Researcher: The target is an Imm33-like domain-containing protein from Hymenobacter: MAGFESFVEAQQQVCAAFDVEWKPFGFDAIVGVSRNLGQVPPTHGLRLVSEQDGVEWFLWSGEYTDADDFFEPVHASHLIERAPKVIRYLALSSGFRFLIDDAGYEDVWFDEALLLP

The starting nanobody, numbered sequentially along its chain, is: QVQLVESGGGLVQAGGSLRLSCAASGRTFSSYNMGWFRQAPGKERDIVAAISSSGGTTYYADSVKGRFTISRDNAKNTVYLQMNSLKPEDTAVYYCNAYNPIARVAGGKDSWGQGTQVTVSS

Backbone model:
């Protein structure tokens, strides 16, 4: 459990910064990740609405492609090693997006297009 | 890319019904949100209805709510538009649309069918 509490604190800080009610996003949750996540900048994330306890967060590094297998499902705990800097955003609500790089660039915004079918 | 082919259009009297079908091929259908759009002569293409990839969430334009029903059958890679109580103002070319919500915001393109004509006579 070492480090788990520091991730929760970081999630709470991000939620407060964007006026979002913090709700736990635990490490057992499934997220969709590109195979190269964390290997090349920039890193992107977005949260869709889940209809059936499904994957909501989709995370990728570098260029997006629409290949059927672009995202693989993993437990969020895998992010501790693969892309720890994204974990702080995962408690943001559906509709949020982020873009980060290795040089400290950070952009976080709400995109209501993600909430429509 | 997914390829989309609409069918089921035609001429119908006001008050009648039609069922449009859109068959998808080439890609995994169950990963796409699907929509129906229509375009009357001299007008822009407008959304009619949309359905999420699982079928659990739907959207309808106010002008068709209560009269049209969108549905999908992921086993058959097909989306449907049941159109009841048709009016002359429903006359348009109807287009099937498929999109991935991630691709749409990440710079990808929607997929479109070629359209099927619906003509409602008074």
């Amino acid at each position: 459990m070492a480090g788990f509490e520091s991730f929760v604190e970081a999630q709470q800080q991000v939620c407060a910064a964007f006026d979002v009610e913090w709700k736990p996003f635990g490490f057992d949750a499934i997220v969709g990740v590109s195979r190269n996540l964390g290997q090349v900048p920039p890193t992107h994330g977005l949260r869709l609405v889940s209809e059936q306890d499904g994957v909501e967060w989709f995370l990728w590094s570098g260029e997006y492609t629409d290949a059927d297998d672009f995202f693989e499902p993993v437990h969020a705990s895998h992010l501790i090693e693969r892309a720890p800097k994204v974990i702080r955003y995962l408690a943001l609500s559906s509709g949020f997006r982020f873009l980060i790089d290795d040089a400290g660039y950070e952009d976080v915004w709400f995109d209501e297009a993600l909430l429509l079918p | 890319q997914v390829q989309l082919v609409e069918s089921g259009g035609g001429l119908v009297q006001a008050g009648g019904s039609l069922r449009l079908s859109c068959a998808a091929s080439g890609r995994t259908f169950s990963s796409y949100n699907m929509g129906w759009f229509r375009q009357a002569p001299g007008k822009e293409r407008d959304i009619v209805a949309a359905i999420s990839s699982s079928g659990g969430t739907t959207y309808y334009a106010d002008s068709v709510k209560g009269r049209f029903t969108i549905s999908r059958d992921n086993a058959k890679n097909t989306v449907y538009l049941q159109m009841n109580s048709l009016k002359p103002e429903d006359t348009a070319v109807y287009y099937c649309n498929a999109y991935n919500p991630i691709a749409r915001v990440a710079g990808g393109k929607d997929s479109w069918g070629q359209g099927t004509q619906v003509t409602v006579s008074s």

Modeller: Every structure and binding effect here is predicted by computation rather than measured.

Researcher: The first candidate changes the binder's S to R at position 52 and G to S at 55 in CDR2, and P to G at 101 in CDR3. What happens?

Modeller: Predicted affinity is much lower. Originally, the binder's S52 hydrogen-bonds to target E51, its P101 rests against target L48, and its G55 has no stable partner. The candidate cannot be placed reliably, so the cause is unclear.

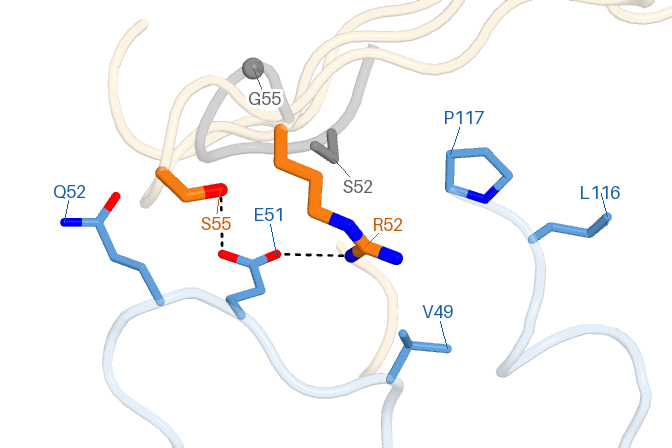
S to R at 52 and G to S at 55 near target V49, E51 and P117, with old side chains gray, new ones orange and target residues blue. The close-ups each come from a single predicted structure, whose polar contacts are dashed; some don't hold up in repeat predictions, and the text doesn't count them.

Researcher: What about S to N at position 31, in CDR1?

Modeller: Predicted affinity is essentially unchanged. Serine has no lasting contact and asparagine only grazes target D68. The starting design stays.

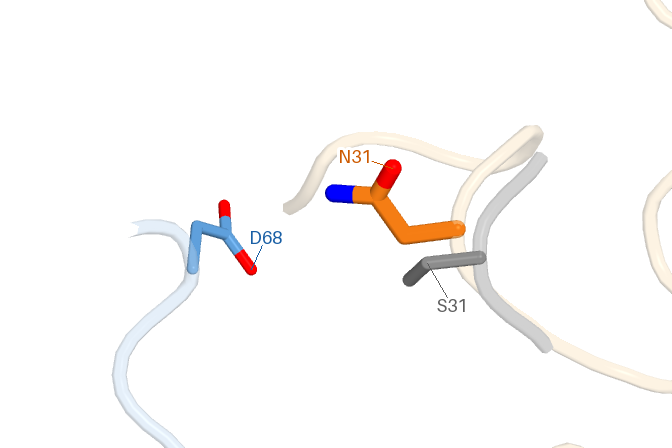
S to N at 31, with target D68.

Researcher: And S to Y at position 54 in CDR2, with A to S at 103 and A to L at 106 in CDR3?

Modeller: This is predicted to bind more tightly, and becomes the best design so far. The binder's hydrogen bonds to target E51 disappear, but its Y54 lies along the target loop at V49, S50 and E51. Binder S103 still touches target Y64, and binder L106 still meets target W60 and Y64. Larger side chains may cover these surfaces better, though this candidate cannot apportion the credit.

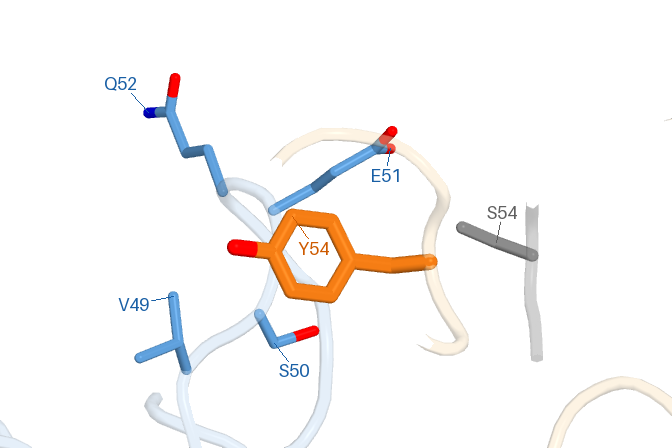
S to Y at 54, with target V49, S50, E51 and Q52.

Researcher: On that design, what do S to N at position 31 and S to Y at 53, in CDR2, do?

Modeller: The modelled interaction gets stronger, and both are carried forward. Neither serine had a stable contact, nor does the new N31. Binder Y53, however, leans on target L48 and hydrogen-bonds to the backbone of target V49. Tyrosine offers a ring for the leucine and a hydroxyl for polar partners, so it is the likelier contributor.

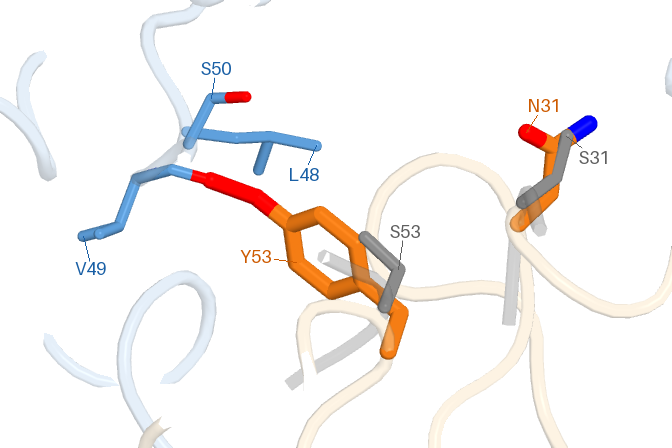
S to Y at 53 and S to N at 31, with target L48, V49 and S50.

Researcher: Suppose L goes back to A at position 106?

Modeller: Predicted affinity is far lower, so leucine stays. It reaches both W60 and Y64 on the target, whereas alanine here keeps only Y64, and CDR1 loses bonds to target D66 and D68. The aromatic pair seems to favor a substantial hydrophobic partner.

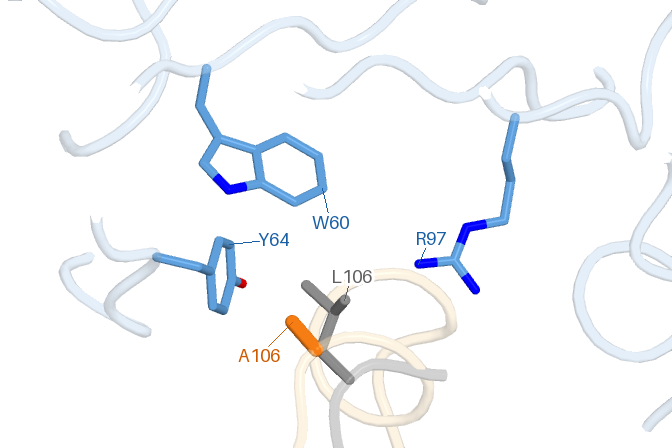
L to A at 106, with target W60, Y64 and R97.

Researcher: How does T to Y at position 28, in CDR1, fare?

Modeller: It is predicted to bind much more weakly. Threonine hydrogen-bonds to target D68 through both backbone and side chain. Tyrosine instead lies against D68 and bonds to the backbone of target F71, while binder R27 loses its salt bridge and hydrogen bond to target D66. A small polar residue probably fits this acidic loop better.

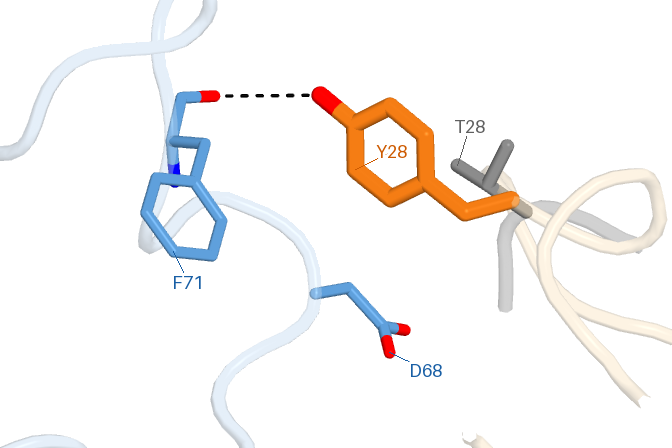
T to Y at 28, with target D68 and F71 and the old binder laid onto the new pose.

Researcher: What about S to M at position 52?

Modeller: The modelled interaction gets weaker. Serine brushes target P117, and methionine makes only glancing contact with target L115, L116 and P117. Meanwhile binder T28 and N33 lose hydrogen bonds, so the extra length apparently disturbs more than it adds.

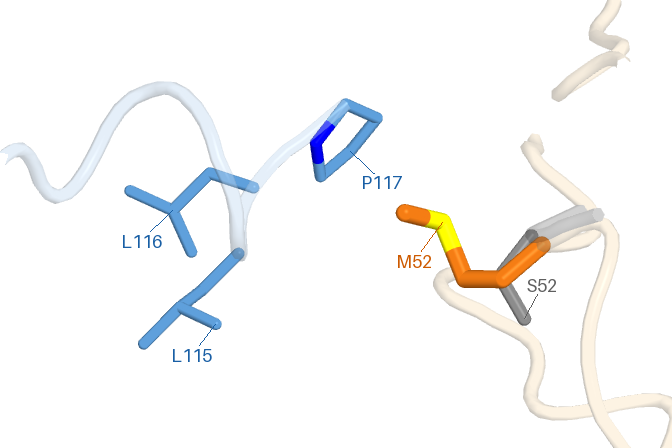
S to M at 52, with target L115, L116 and P117.

Researcher: And P to H at position 101 with S to K at 103?

Modeller: Predicted affinity is much lower. Histidine keeps proline's contact with target L48 and adds target L116 and P117. Lysine trades serine's contact with target Y64 for salt bridges to target D66 and D68. But the binder shifts, and its R27 loses D66. The lysine may compete with that arginine, though either substitution could be responsible.

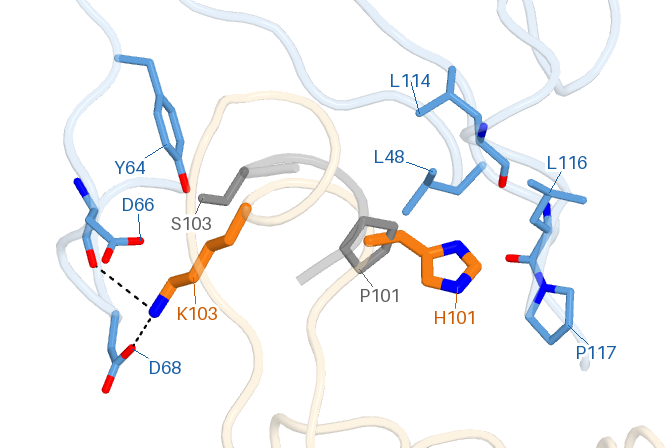
P to H at 101 and S to K at 103, with target L48, Y64, D66, D68, L116 and P117.

Researcher: What does I to L at position 102, in CDR3, do?

Modeller: The modelled interaction gets far weaker. Both side chains meet the target's hydrophobic L46, L48 and F58, but leucine touches F71 in place of Y64, and CDR1 loses bonds to the acidic loop. Since these residues are isomers, the patch probably selects for shape, including where the side chain branches.

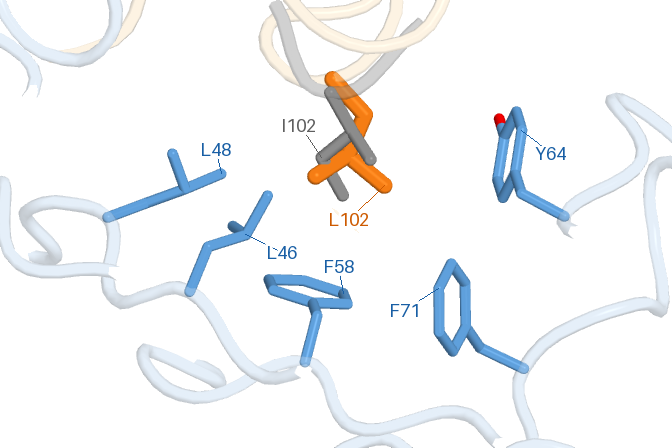
I to L at 102, with target L46, L48, F58, Y64 and F71.

Researcher: How about N to P at position 100, in the same loop?

Modeller: That is predicted to bind more weakly. Asparagine only skims target Y64 and proline has no lasting contact, yet the binder moves and CDR1 loses bonds to target D66 and D68. Proline restricts the backbone and lacks an amide hydrogen, so it may reshape CDR3.

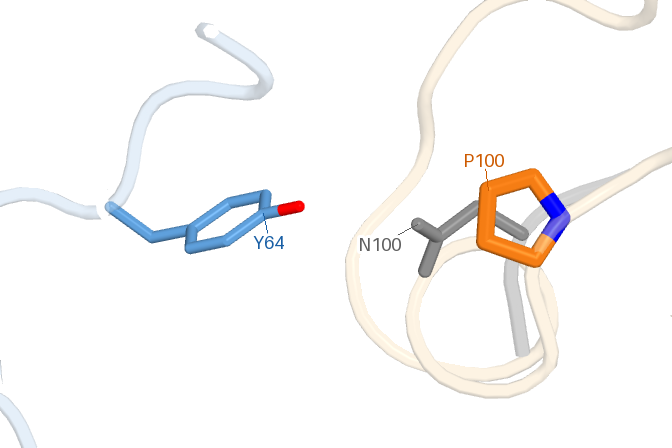
N to P at 100, with target Y64.

Researcher: And Y to W at position 99, also in CDR3?

Modeller: Predicted affinity is higher, making this the best design so far. Tyrosine touches target P117 and hydrogen-bonds to the backbone of L116 and P117, at the target's C-terminus. Tryptophan gives up those bonds and settles against L116, as do binder N33 and T57. Enclosing that leucine plausibly outweighs the lost polar contacts.

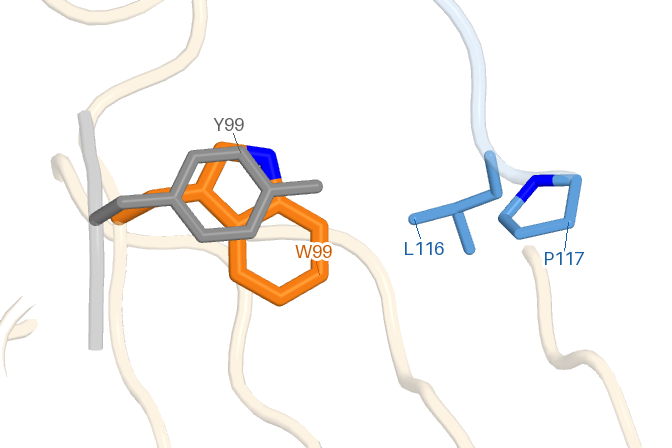
Y to W at 99, with target L116 and P117.

Researcher: From there, what about V to I at position 105, in CDR3?

Modeller: It is predicted to bind far more weakly. Isoleucine keeps valine's contacts with target R97, A113 and L114 and adds D111, but binder N33, T57 and W99 all lose target L116. One extra carbon may be enough to displace the target's tail.

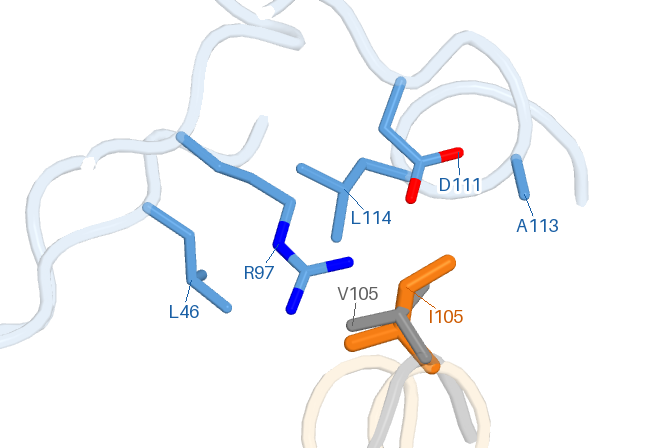
V to I at 105, with target R97, D111, A113 and L114.

Researcher: What if R goes to T at position 27 in CDR1, S to E at 103 and V to L at 105?

Modeller: Predicted affinity is much lower, and no dependable binding arrangement emerges. The candidate removes the arginine that pairs with target D66 and D68, puts a negative charge near that acidic loop, and enlarges the valine beside target L114. Any of these could matter.

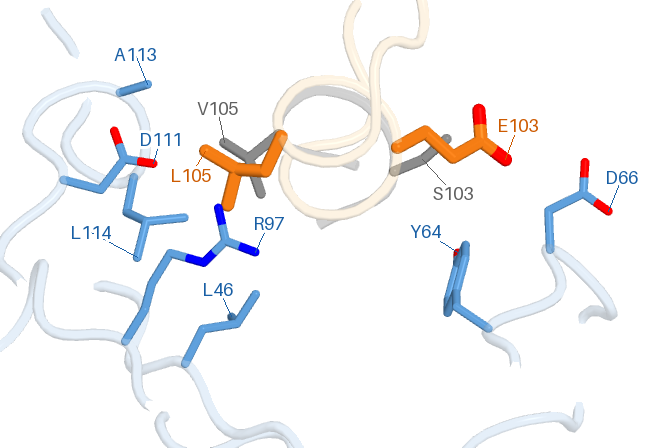
V to L at 105 and S to E at 103, with target Y64, D66, R97, A113 and L114.

Researcher: And Y to D at position 53 with V to F at 105?

Modeller: The modelled interaction gets much weaker, and the binder's position is too uncertain to read contacts. Aspartate is presumably a poor replacement for a ring against target L48, and phenylalanine may crowd valine's site, but their effects cannot be separated.

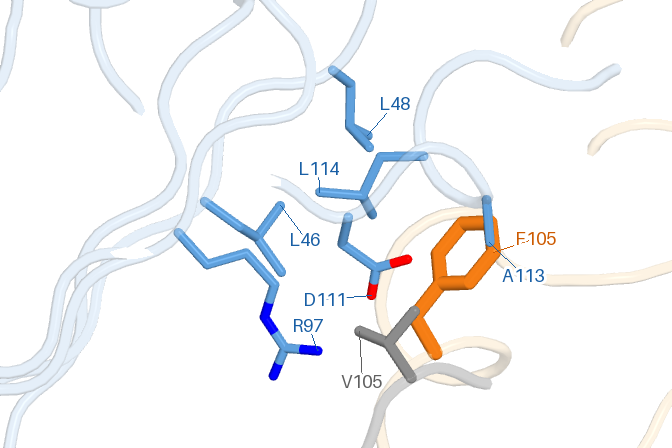
V to F at 105, with target L46, R97, A113 and L114.

Researcher: How do T to K at position 28, Y to F at 54 and V to W at 105 fare?

Modeller: Together they are predicted to bind much more weakly. Lysine keeps the backbone bond to target D68 but lacks threonine's side-chain bond. Phenylalanine preserves tyrosine's contacts with target V49 through E51. Tryptophan holds target A113 and L114 but loses R97, and binder Y53 lets go of target L48 and V49. Bulk at 105 is a suspect, though not isolated here.

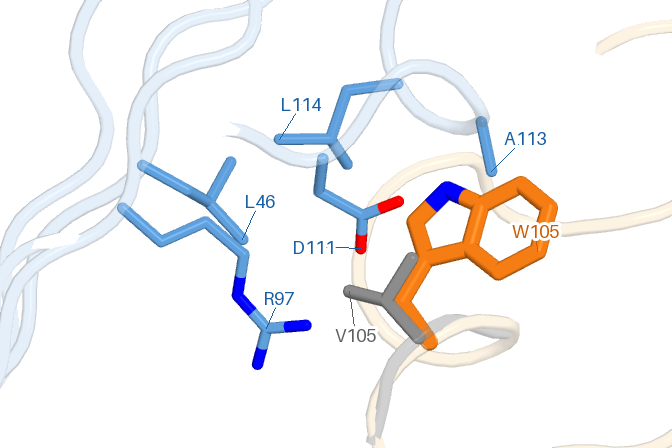
V to W at 105, with target R97, D111, A113 and L114.

Researcher: What about N to K at position 31 with Y to V at 53?

Modeller: Predicted affinity is lower. Lysine, like asparagine, only grazes the target around D68. Valine keeps neither of tyrosine's contacts with target L48 and V49, and binder Y54 loses target V49 and S50. Valine is probably too short to reach, although the lysine may also contribute.

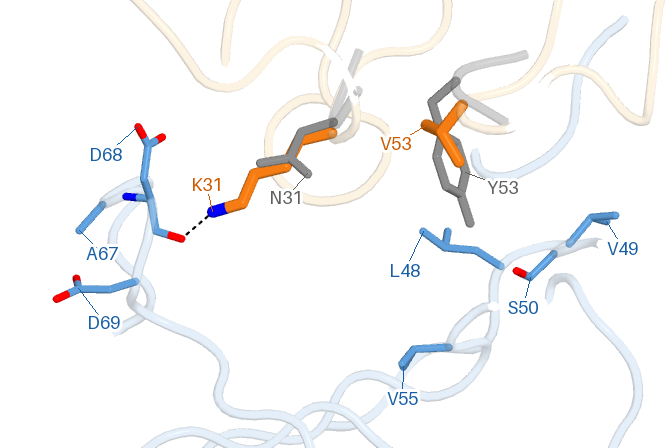
Y to V at 53 and N to K at 31, with target L48, V49, A67 and D68.

Researcher: And P to W at position 101 alone?

Modeller: The modelled interaction gets far weaker, with no trustworthy placement of the binder. Proline sits against target L48 and stiffens CDR3, so a large indole could upset both the fit and the loop's shape.

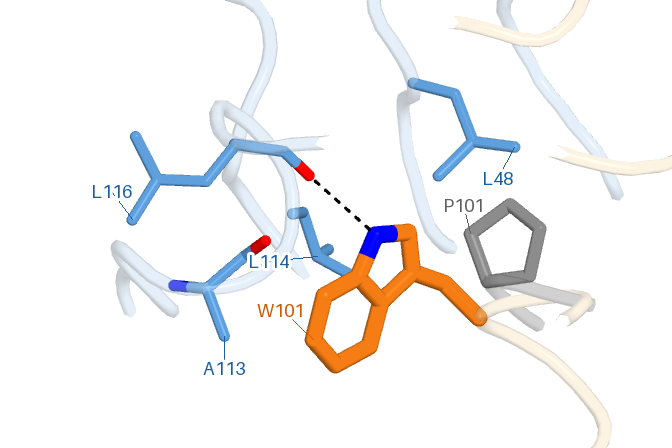
P to W at 101, with target L48, A113, L114 and L116.

Researcher: What about S to Y at position 52 and T to V at 58, both in CDR2, with P to V at 101?

Modeller: Predicted affinity is much lower. Serine and threonine only brush target L116. Tyrosine engages target L115 through P117, valine at 58 has no stable partner, and valine at 101 meets target L114 instead of L48. The binder shifts and its R27 loses both salt bridges, which the new contacts apparently cannot make up for.

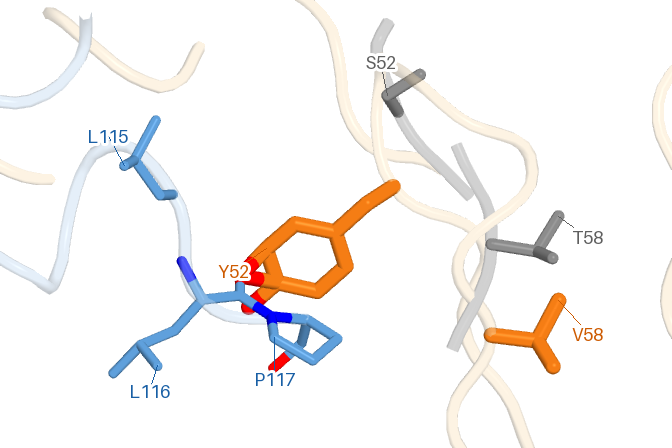
S to Y at 52 and T to V at 58, with target L115, L116 and P117.

Researcher: Which design is best overall?

Modeller: The one carrying N31, Y53, Y54, W99, S103 and L106, which has a confidently modelled interface and is predicted to bind far more tightly than the start: QVQLVESGGGLVQAGGSLRLSCAASGRTFSNYNMGWFRQAPGKERDIVAAISYYGGTTYYADSVKGRFTISRDNAKNTVYLQMNSLKPEDTAVYYCNAWNPISRVLGGKDSWGQGTQVTVSS

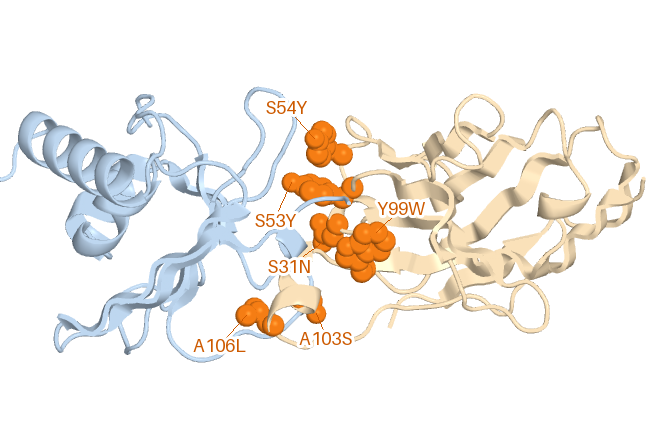
The whole final complex, with the target pale blue, the binder pale orange and side chains that differ from the start as orange spheres.

Researcher: What does this target want from a binder?

Modeller: The predictions favor a closely fitted, hydrophobic CDR3: isoleucine at 102 for target L46, L48, F58, Y64 and F71, leucine at 106 for target W60 and Y64, and tryptophan at 99 for target L116. Proline suits 101 beside target L48, and valine suits 105 beside target R97, A113 and L114. In CDR2 they favor tyrosines at 53 and 54 along target L48 through E51. In CDR1, arginine at 27 and threonine at 28 hold the target's acidic D66 and D68.

They disfavor larger residues at 28, 52 and 105, proline at 100, and replacing P101 or I102. Charges at 103 also fare badly, though only seen alongside other substitutions. Extra local contacts tend not to raise predicted affinity when they cost the binder its hold on the acidic loop or the target's tail.